The target was dynein light chain from Oomycota: MRGKVSSKTVVYAEDMTEPMLDKVTTLAKDAFQLQITAGKTFSSIADFIRRNMEKEYGRGWNCVVGNSFGAFVTHEIKTYVYFSVTFGVSILLWKT

The starting nanobody, numbered sequentially along its chain, was: QVQLQESGGGLVQAGGSLRLSCAASGTTFSIEAMGWYRQAPGKEREFVATISDKGRTNYADSVKGRFTISRDNAKNTVYLQMNSLKPEDTAVYYCAVLIYDGGWKIYWGQGTQVTVSS

Predicted complex (target, then binder):
Amino acid sequence: MRGKVSSKTVVYAEDMTEPMLDKVTTLAKDAFQLQITAGKTFSSIADFIRRNMEKEYGRGWNCVVGNSFGAFVTHEIKTYVYFSVTFGVSILLWKT
Amino acid sequence: QVQLQESGGGLVQAGGSLRLSCAASGTTFSIEAMGWYRQAPGKEREFVATISDKGRTNYADSVKGRFTISRDNAKNTVYLQMNSLKPEDTAVYYCAVLIYDGGWKIYWGQGTQVTVSS
């Protein structure tokens, strides 16, 4: 169980079970630092998150990583989250 | 199968130093980045320091200037030199590596305890 929202993780909106939310936020936090240090793009980070969610929860996941964006998406019930893992980086993840 | 062997943890007085090591084996793929994360009791795991295969580094603000990450690419080994240790550095330290083998994967060590007494 996620013990606290980290000083840099903020969930802006969600329709997601607590275990799934904990999985995705942990996955994103871990991946962000290693991939950025390796010089990988935001699209590479999005692909990492998407593929890991597919492994555990099935196909149809989509992910956007960026600094600032607006979005409105149609999603399956309990498969949507919009959050940030560090200042200036937002992540939108949903299943269709 | 990728295996990570951590070492170098222990008990040290505040102001002291420790050096952590983590050797990765069991892969023929390049290790694109390596790093250290830590988890204190009752807290979430947090980023400490990461280093790329080309030597690019990132540090958490709380350790910048006190900790130095380095790696030996020939040995697939990452090191963390921890100086000026404080009680708030007490945690289990985990090694992590980033590998691309058709997809990006992160592998984790089992952790090594660092305890800093005041």
């Amino acid at each position: 169980m996620r013990g606290k929202v980290s000083s840099k993780t903020v969930v802006y909106a969600e329709d997601m079970t607590e275990p799934m939310l904990d999985k995705v936020t942990t996955l994103a936090k871990d991946a962000f630092q290693l991939q950025i240090t390796a010089g990988k793009t935001f699209s590479s980070i999005a692909d990492f998150i998407r593929r890991n969610m597919e492994k555990e929860y099935g196909r149809g996941w989509n992910c956007v990583v960026g600094n600032s964006f607006g979005a409105f998406v149609t999603h399956e019930i309990k498969t949507y989250v919009y959050f940030s893992v560090t200042f200036g980086v937002s992540i939108l993840l949903w299943k269709t | 199968q990728v295996q990570l062997q951590e070492s170098g943890g222990g008990l040290v007085q505040a102001g002291g130093s420790l050096r952590l090591s983590c050797a990765a084996s069991g892969t023929t793929f390049s290790i694109e980045a390596m790093g250290w994360y830590r988890q204190a009791p009752g807290k979430e795991r947090e980023f400490v320091a990461t280093i790329s295969d080309k030597g690019r580094t990132n540090y958490a603000d709380s350790v910048k200037g006190r900790f130095t990450i380095s790696r030996d690419n020939a040995k697939n080994t990452v090191y963390l030199q921890m100086n000026s240790l404080k009680p708030e550095d007490t945690a289990v330290y985990y090694c992590a590596v980033l590998i691309y083998d058709g997809g990006w994967k992160i592998y984790w060590g089992q952790g090594t305890q660092v305890t800093v007494s005041s």

All structures and binding outcomes described here were computed, and none was measured.

The first trial made the substitutions Ala33→Pro + Leu98→Trp in the nanobody. Ala33, in CDR1, had rested against target Leu34, and Leu98, in CDR3, against target Leu34 and Gln35. Computed binding went down sharply, and the starting design remained the current lead. No reliable pose emerged. Proline may have distorted its loop, or tryptophan may have been too bulky to fit beside the target's leucine.

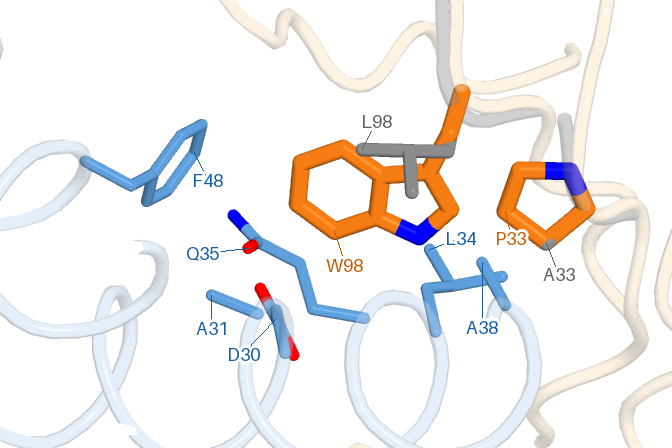
Leu98→Trp + Ala33→Pro laid onto the earlier pose near target Leu34 and Gln35, with old side chains gray, new ones orange and target residues blue. Only one of the repeated predictions is pictured each time, with dashes for its possible hydrogen bonds; only those that persist from model to model count as bonds in the text.

The next trial, Trp104→Leu, replaced a CDR3 residue that packed against target Gln35, Lys40 and Phe48 and hydrogen-bonded to target Ser44. Computed binding went up, and the variant became the current lead. Leucine kept only the packing on Gln35 and Lys40. The contacts do not explain the gain, although a smaller side chain may have let the loop settle more easily.

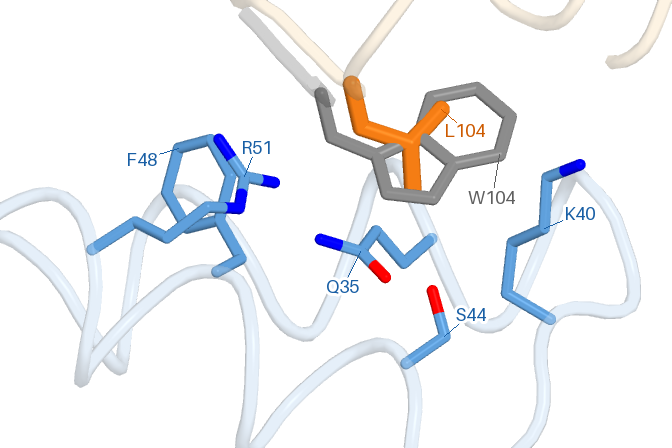
Trp104→Leu with target Gln35, Lys40, Ser44 and Phe48.

Asp53→Asn + Leu104→Phe then altered that leucine together with a CDR2 residue that had no stable contact with the target. Computed binding went down steeply. Asn53 likewise made no lasting contact, while Phe104 touched target Lys40 but no longer Gln35. A rigid ring may have suited this site poorly, though the loss of the charge at position 53 could also have mattered.

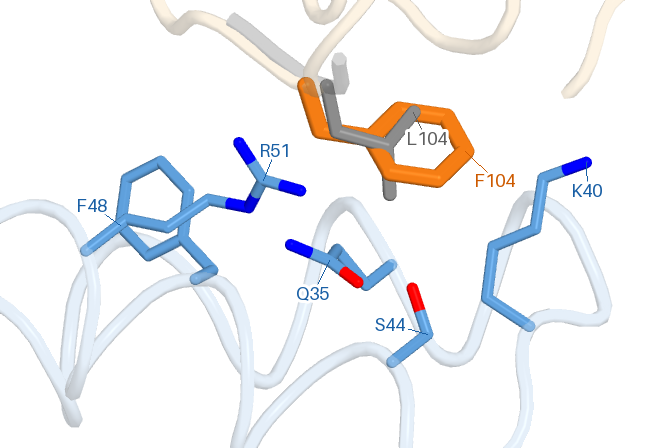
Leu104→Phe with target Gln35, Lys40 and Phe48.

Two CDR3 residues changed in Tyr100→Asp + Lys105→Asn. The tyrosine had no steady partner, and the lysine only grazed target Phe48. With this pair computed binding went up, and both were carried forward. Asp100 stayed clear of the target, Asn105 brushed target Phe48, Arg51 and Lys55, and the backbone of the binder's Leu104 gained a hydrogen bond to Arg51. A less positive loop plausibly sat better beside these basic residues, but the two substitutions were not tested separately.

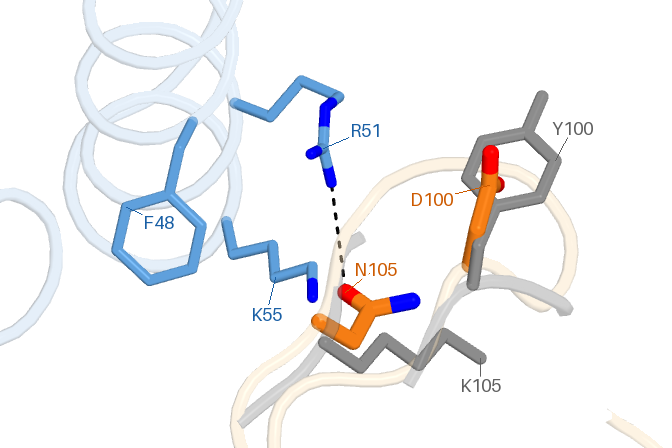
Lys105→Asn + Tyr100→Asp with target Phe48, Arg51 and Lys55.

Ser52→Thr added a methyl group to a CDR2 residue lying against target Thr37. The result was a large drop in computed binding. Thr52 still met Thr37, but the binder's Ala33 lost its packing on target Leu34, and its Tyr37 lost both packing and a hydrogen bond at target Asp30. The added branch may have levered the binder away from this helix.

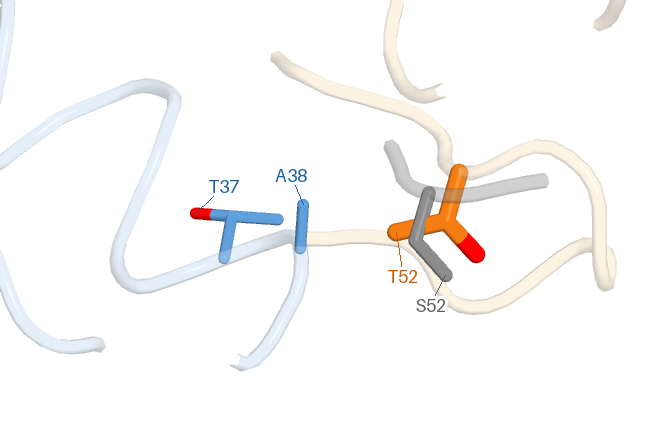
Ser52→Thr with target Thr37 and Ala38.

In Ala33→Tyr + Leu104→Asn, the alanine had contacted target Leu34, while the leucine had packed on target Gln35 and Lys40 and bonded through its backbone to target Arg51. Computed binding went down a long way, and the complex could not be placed with confidence. Tyrosine may have overfilled the space beside Leu34, although the short, polar asparagine could have shared the blame.

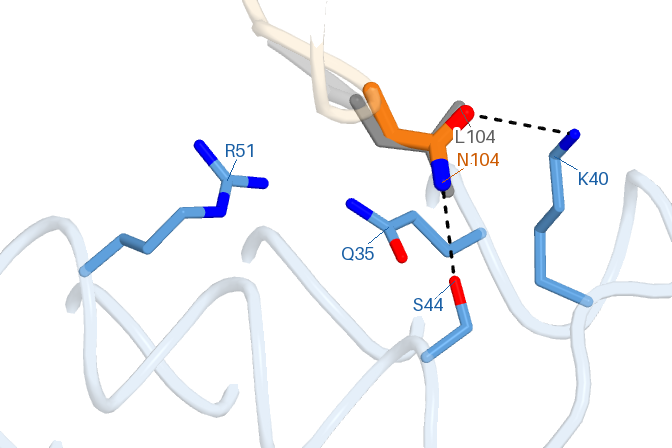
Leu104→Asn with target Gln35, Lys40, Ser44 and Arg51.

Met34→Lys changed a CDR1 residue that made only glancing contact with target Leu34. Computed binding stayed about level, and the substitution was not kept. Lysine touched Leu34 just as lightly, suggesting that this side chain contributed little to the interface.

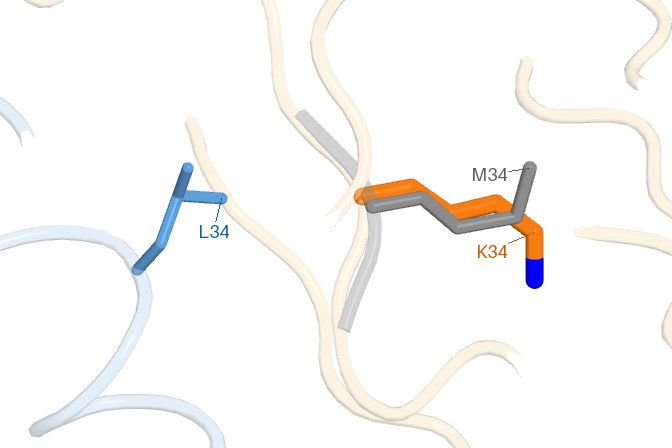
Met34→Lys with target Leu34.

The following trial combined Asn58→Gly + Leu104→Gln + Ile106→Val. Asn58, in CDR2, had hydrogen-bonded to target Thr37, Leu104 had contacted target Gln35, Lys40 and Arg51, and Ile106, in CDR3, had packed on target Asp30, Leu34 and Phe48. Computed binding went up, and all three passed into the current lead.

Gln104 hydrogen-bonded to target Gln35 and the backbone of target Ser44, packed on Lys40 and Phe48, and retained the backbone bond to Arg51. Val106 lay against target Ala31, Leu34 and Phe48, while Gly58 scarcely reached Thr37. In the framework, the binder's Glu44 lost its salt bridge to target Lys29, and its Arg45 gained a backbone hydrogen bond to that lysine. Glutamine, slender and polar at its tip, seemed well matched to this partly polar site, but its share of the gain was not isolated.

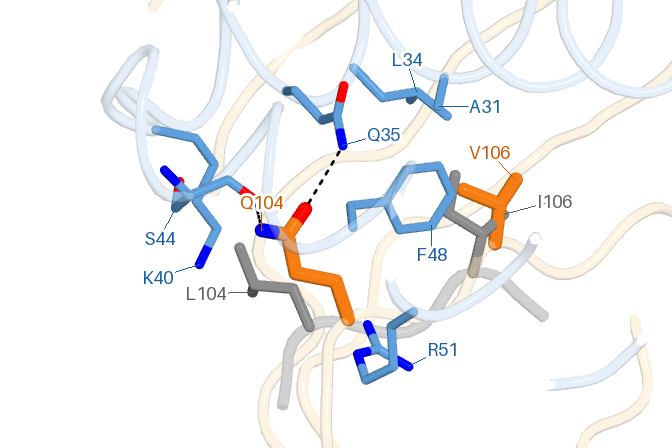
Leu104→Gln + Ile106→Val with target Ala31, Leu34, Gln35, Lys40, Ser44 and Phe48.

Gly103→Gln placed a side chain at a CDR3 position that had only skimmed target Arg51. There was little change in computed binding, and the current lead stood. Gln103 packed on Arg51, but the backbone of the binder's Gln104 lost its hydrogen bond to the same arginine, so one contact may have offset the other.

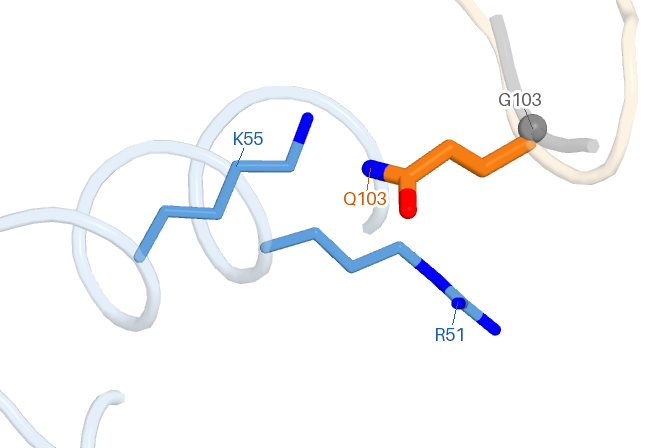
Gly103→Gln with target Arg51 and Lys55.

Gln104→Trp + Asn105→Lys + Val106→Ile restored three starting residues. Gln104 had hydrogen-bonded to target Gln35, Ser44 and Arg51, Asn105 had lightly touched target Lys55, and Val106 had packed on target Ala31, Leu34 and Phe48. Computed binding went down heavily. Trp104 packed on target Gln35, Lys40, Ser44 and Phe48 but made none of the glutamine's hydrogen bonds. Lys105 had no steady contact, and Ile106 kept the valine's partners. The lost bonds and the restored positive charge probably outweighed the return of the salt bridge between binder Glu44 and target Lys29.

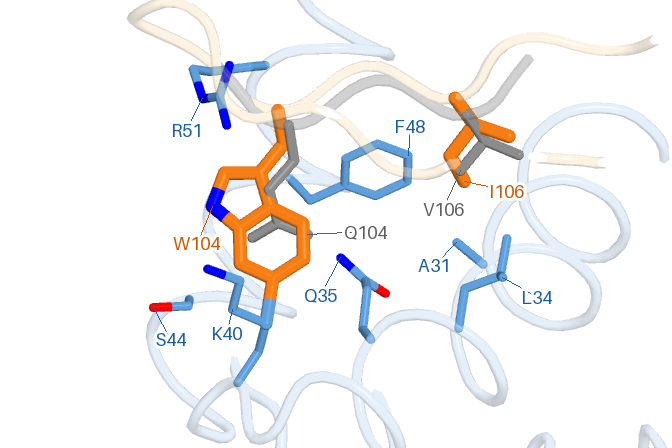
Gln104→Trp + Val106→Ile with target Ala31, Leu34, Gln35, Ser44 and Phe48.

Next came Thr50→Leu + Arg56→Trp + Gln104→His. In CDR2, Thr50 had packed on target Gln33, Leu34 and Thr37 and hydrogen-bonded to the last, while Arg56 had grazed target Ile36 and Thr37. Gln104 had anchored CDR3 as before. A steep fall in computed binding followed, with no dependable pose. Leucine lacked the threonine's hydroxyl, and histidine may not have reproduced the glutamine's bonds, but no single cause could be assigned.

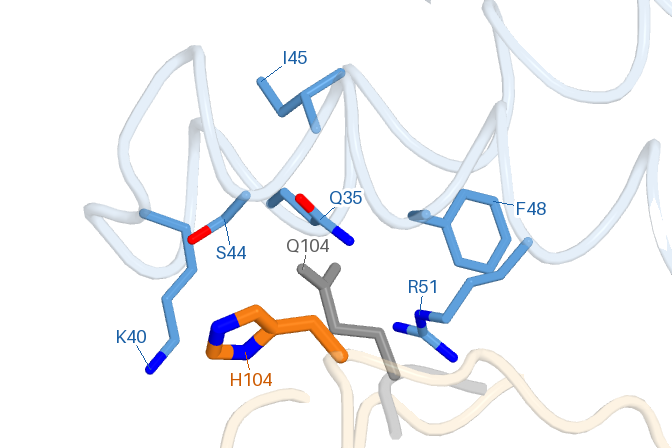
Gln104→His with target Gln35, Lys40, Ser44, Phe48 and Arg51.

Ser52→Lys + Val97→Trp + Val106→Thr involved the serine against target Thr37, a CDR3 valine just touching target Leu34, and the valine against target Ala31, Leu34 and Phe48. Computed binding again went down sharply, and no convincing complex was predicted. Crowding by lysine or tryptophan, or a hydroxyl in the hydrophobic patch at position 106, could each have been responsible.

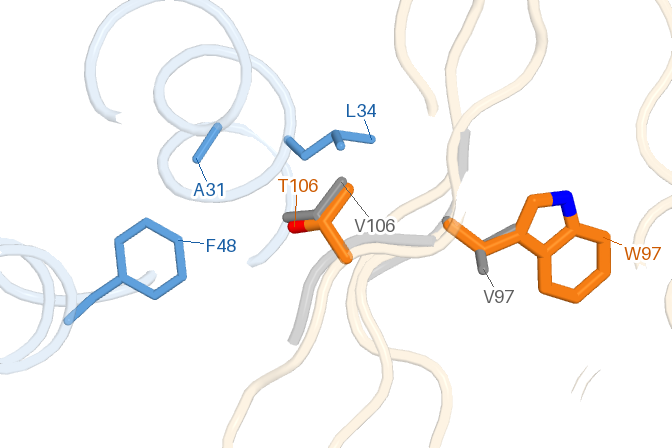
Val106→Thr + Val97→Trp laid onto the earlier pose near target Ala31, Leu34 and Phe48.

Ser52→Val changed only the serine beside target Thr37. Computed binding went down. Valine packed on target Thr37 and Ala38, and the binder's Arg56 gained packing on Thr37 and a hydrogen bond to its backbone. However, the binder's Thr50 lost its own bond to Thr37 and its packing on target Gln33 and Leu34. As with threonine, a branched side chain here apparently displaced its neighbors.

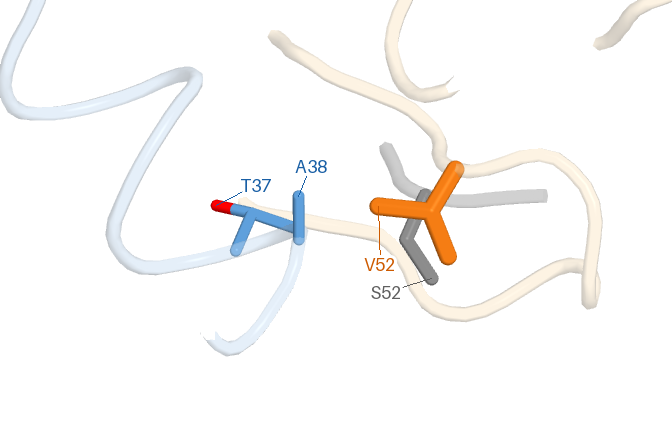
Ser52→Val with target Thr37 and Ala38.

Ala33→Tyr + Ile51→Thr changed the alanine on target Leu34 and a CDR2 residue in slight contact with target Thr37. Computed binding went down by a wide margin, leaving no trustworthy pose. Both variants bearing Tyr33 had now behaved this way, which suggested a lack of room there, although the tyrosine was never tested alone.

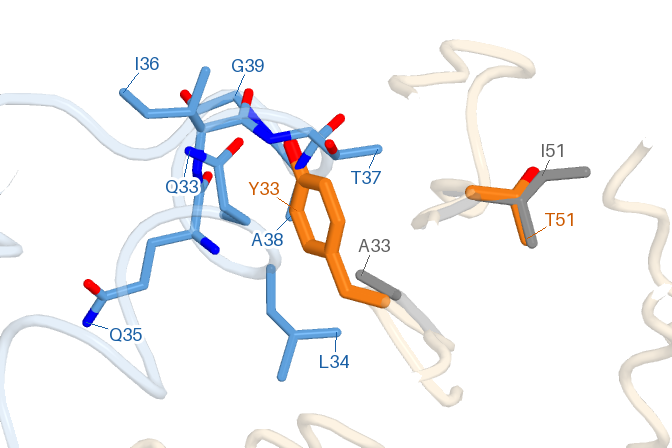
Ala33→Tyr + Ile51→Thr laid onto the earlier pose near target Gln33, Leu34 and Thr37.

In Arg56→Asn + Val106→Ile, the arginine had brushed target Ile36 and Thr37, and the valine had packed on target Ala31, Leu34 and Phe48. Computed binding was essentially unchanged, and neither substitution was adopted. Asn56 grazed Thr37, and Ile106 met the same three residues as valine. The patch seemed to accept either aliphatic side chain, making isoleucine an unlikely cause of the drop seen when positions 104 to 106 were reverted together.

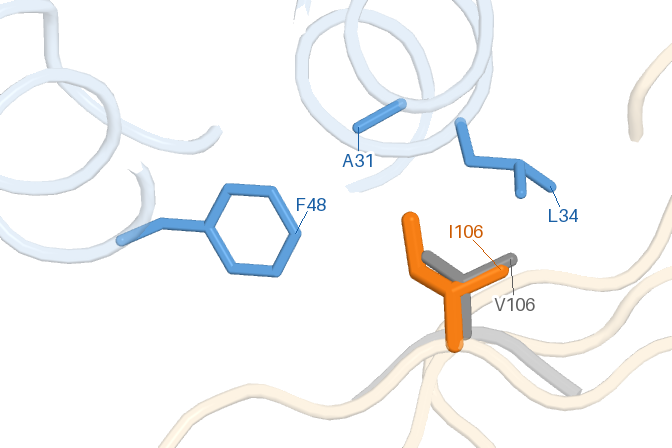
Val106→Ile with target Ala31, Leu34 and Phe48.

Gly35→Ser + Thr50→Ser + Ser52→Asn altered a CDR1 glycine that skimmed target Leu34, the threonine spanning target Gln33, Leu34 and Thr37, and the serine on Thr37. Computed binding went down markedly. Ser35 packed on Leu34, Ser50 and Asn52 both hydrogen-bonded to Thr37, and the binder's Ala33 reached target Ala38. Yet position 50 lost Gln33 and Leu34, the binder's Tyr37 lost Leu34, and its Gln104 lost the bond to target Arg51. The new contacts apparently could not make up for the disturbed packing around Leu34.

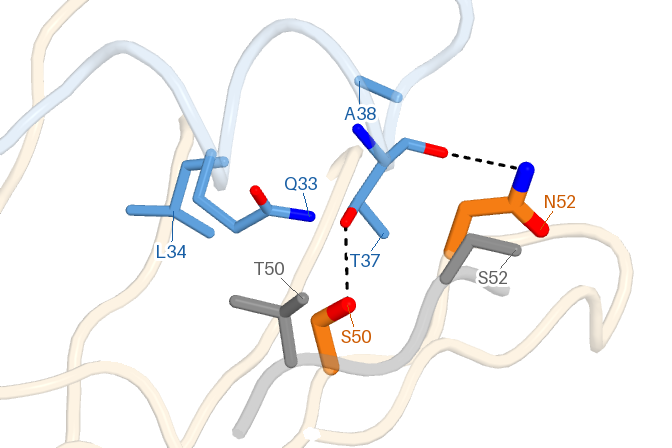
Thr50→Ser + Ser52→Asn with target Gln33, Leu34, Thr37 and Ala38.

Glu32→Tyr replaced a CDR1 residue that formed a salt bridge with target Lys40. Computed binding went down sharply. Tyrosine found no stable partner, the pose shifted, and the binder's Gln104 came away from target Phe48. The charge pair had probably helped to hold the nanobody in position.

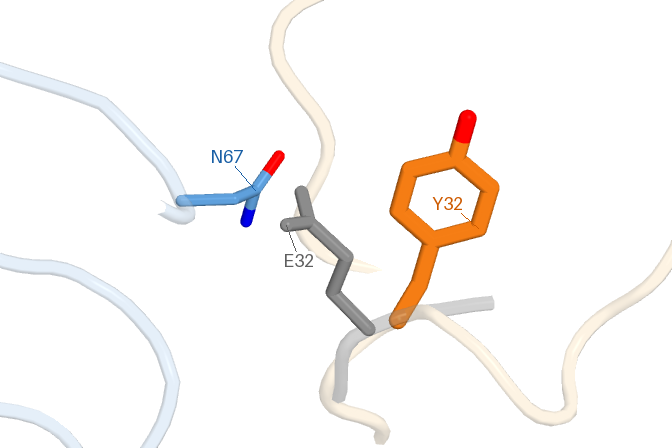
Glu32→Tyr, with the old binder laid onto the new pose and target Asn67 drawn.

The best design overall came from the eighth trial and carried Asn58→Gly + Tyr100→Asp + Trp104→Gln + Lys105→Asn + Ile106→Val. Its computed binding was far above that of the start, and its interface was predicted with confidence. Its sequence was: QVQLQESGGGLVQAGGSLRLSCAASGTTFSIEAMGWYRQAPGKEREFVATISDKGRTGYADSVKGRFTISRDNAKNTVYLQMNSLKPEDTAVYYCAVLIDDGGQNVYWGQGTQVTVSS

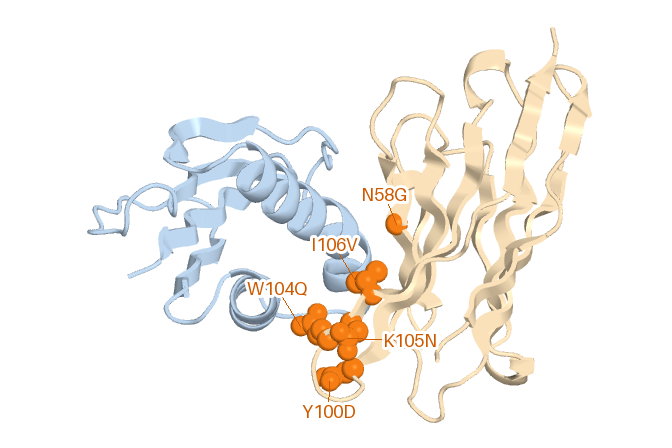
The whole final complex, with the target pale blue, the binder pale orange and side chains that differ from the start as orange spheres.

The predictions favored a binder that fitted closely around target Leu34, using small Ala33 and Thr50 alongside Tyr37, Leu98 and a valine or isoleucine at position 106, which also covered target Ala31 and Phe48. Target Thr37 was best met by the hydroxyl of the binder's Thr50 and an unbranched serine at position 52. Target Lys40 called for the acidic Glu32, while framework Arg45, Tyr37 and Trp108 engaged target Asp30, and framework Phe47 lay on target Gln33. In CDR3, the favored combination was glutamine at position 104, bonding to target Gln35 and Ser44, within a less positive loop facing target Arg51 and Lys55.

The predictions argued against branching at binder position 52 and against losing the Glu32 salt bridge. They also disfavored rings at position 104 and, on the weaker evidence of combined substitutions, bulky residues at positions 33, 97 and 98. Added contacts were generally not worth having when they disturbed the packing on target Leu34.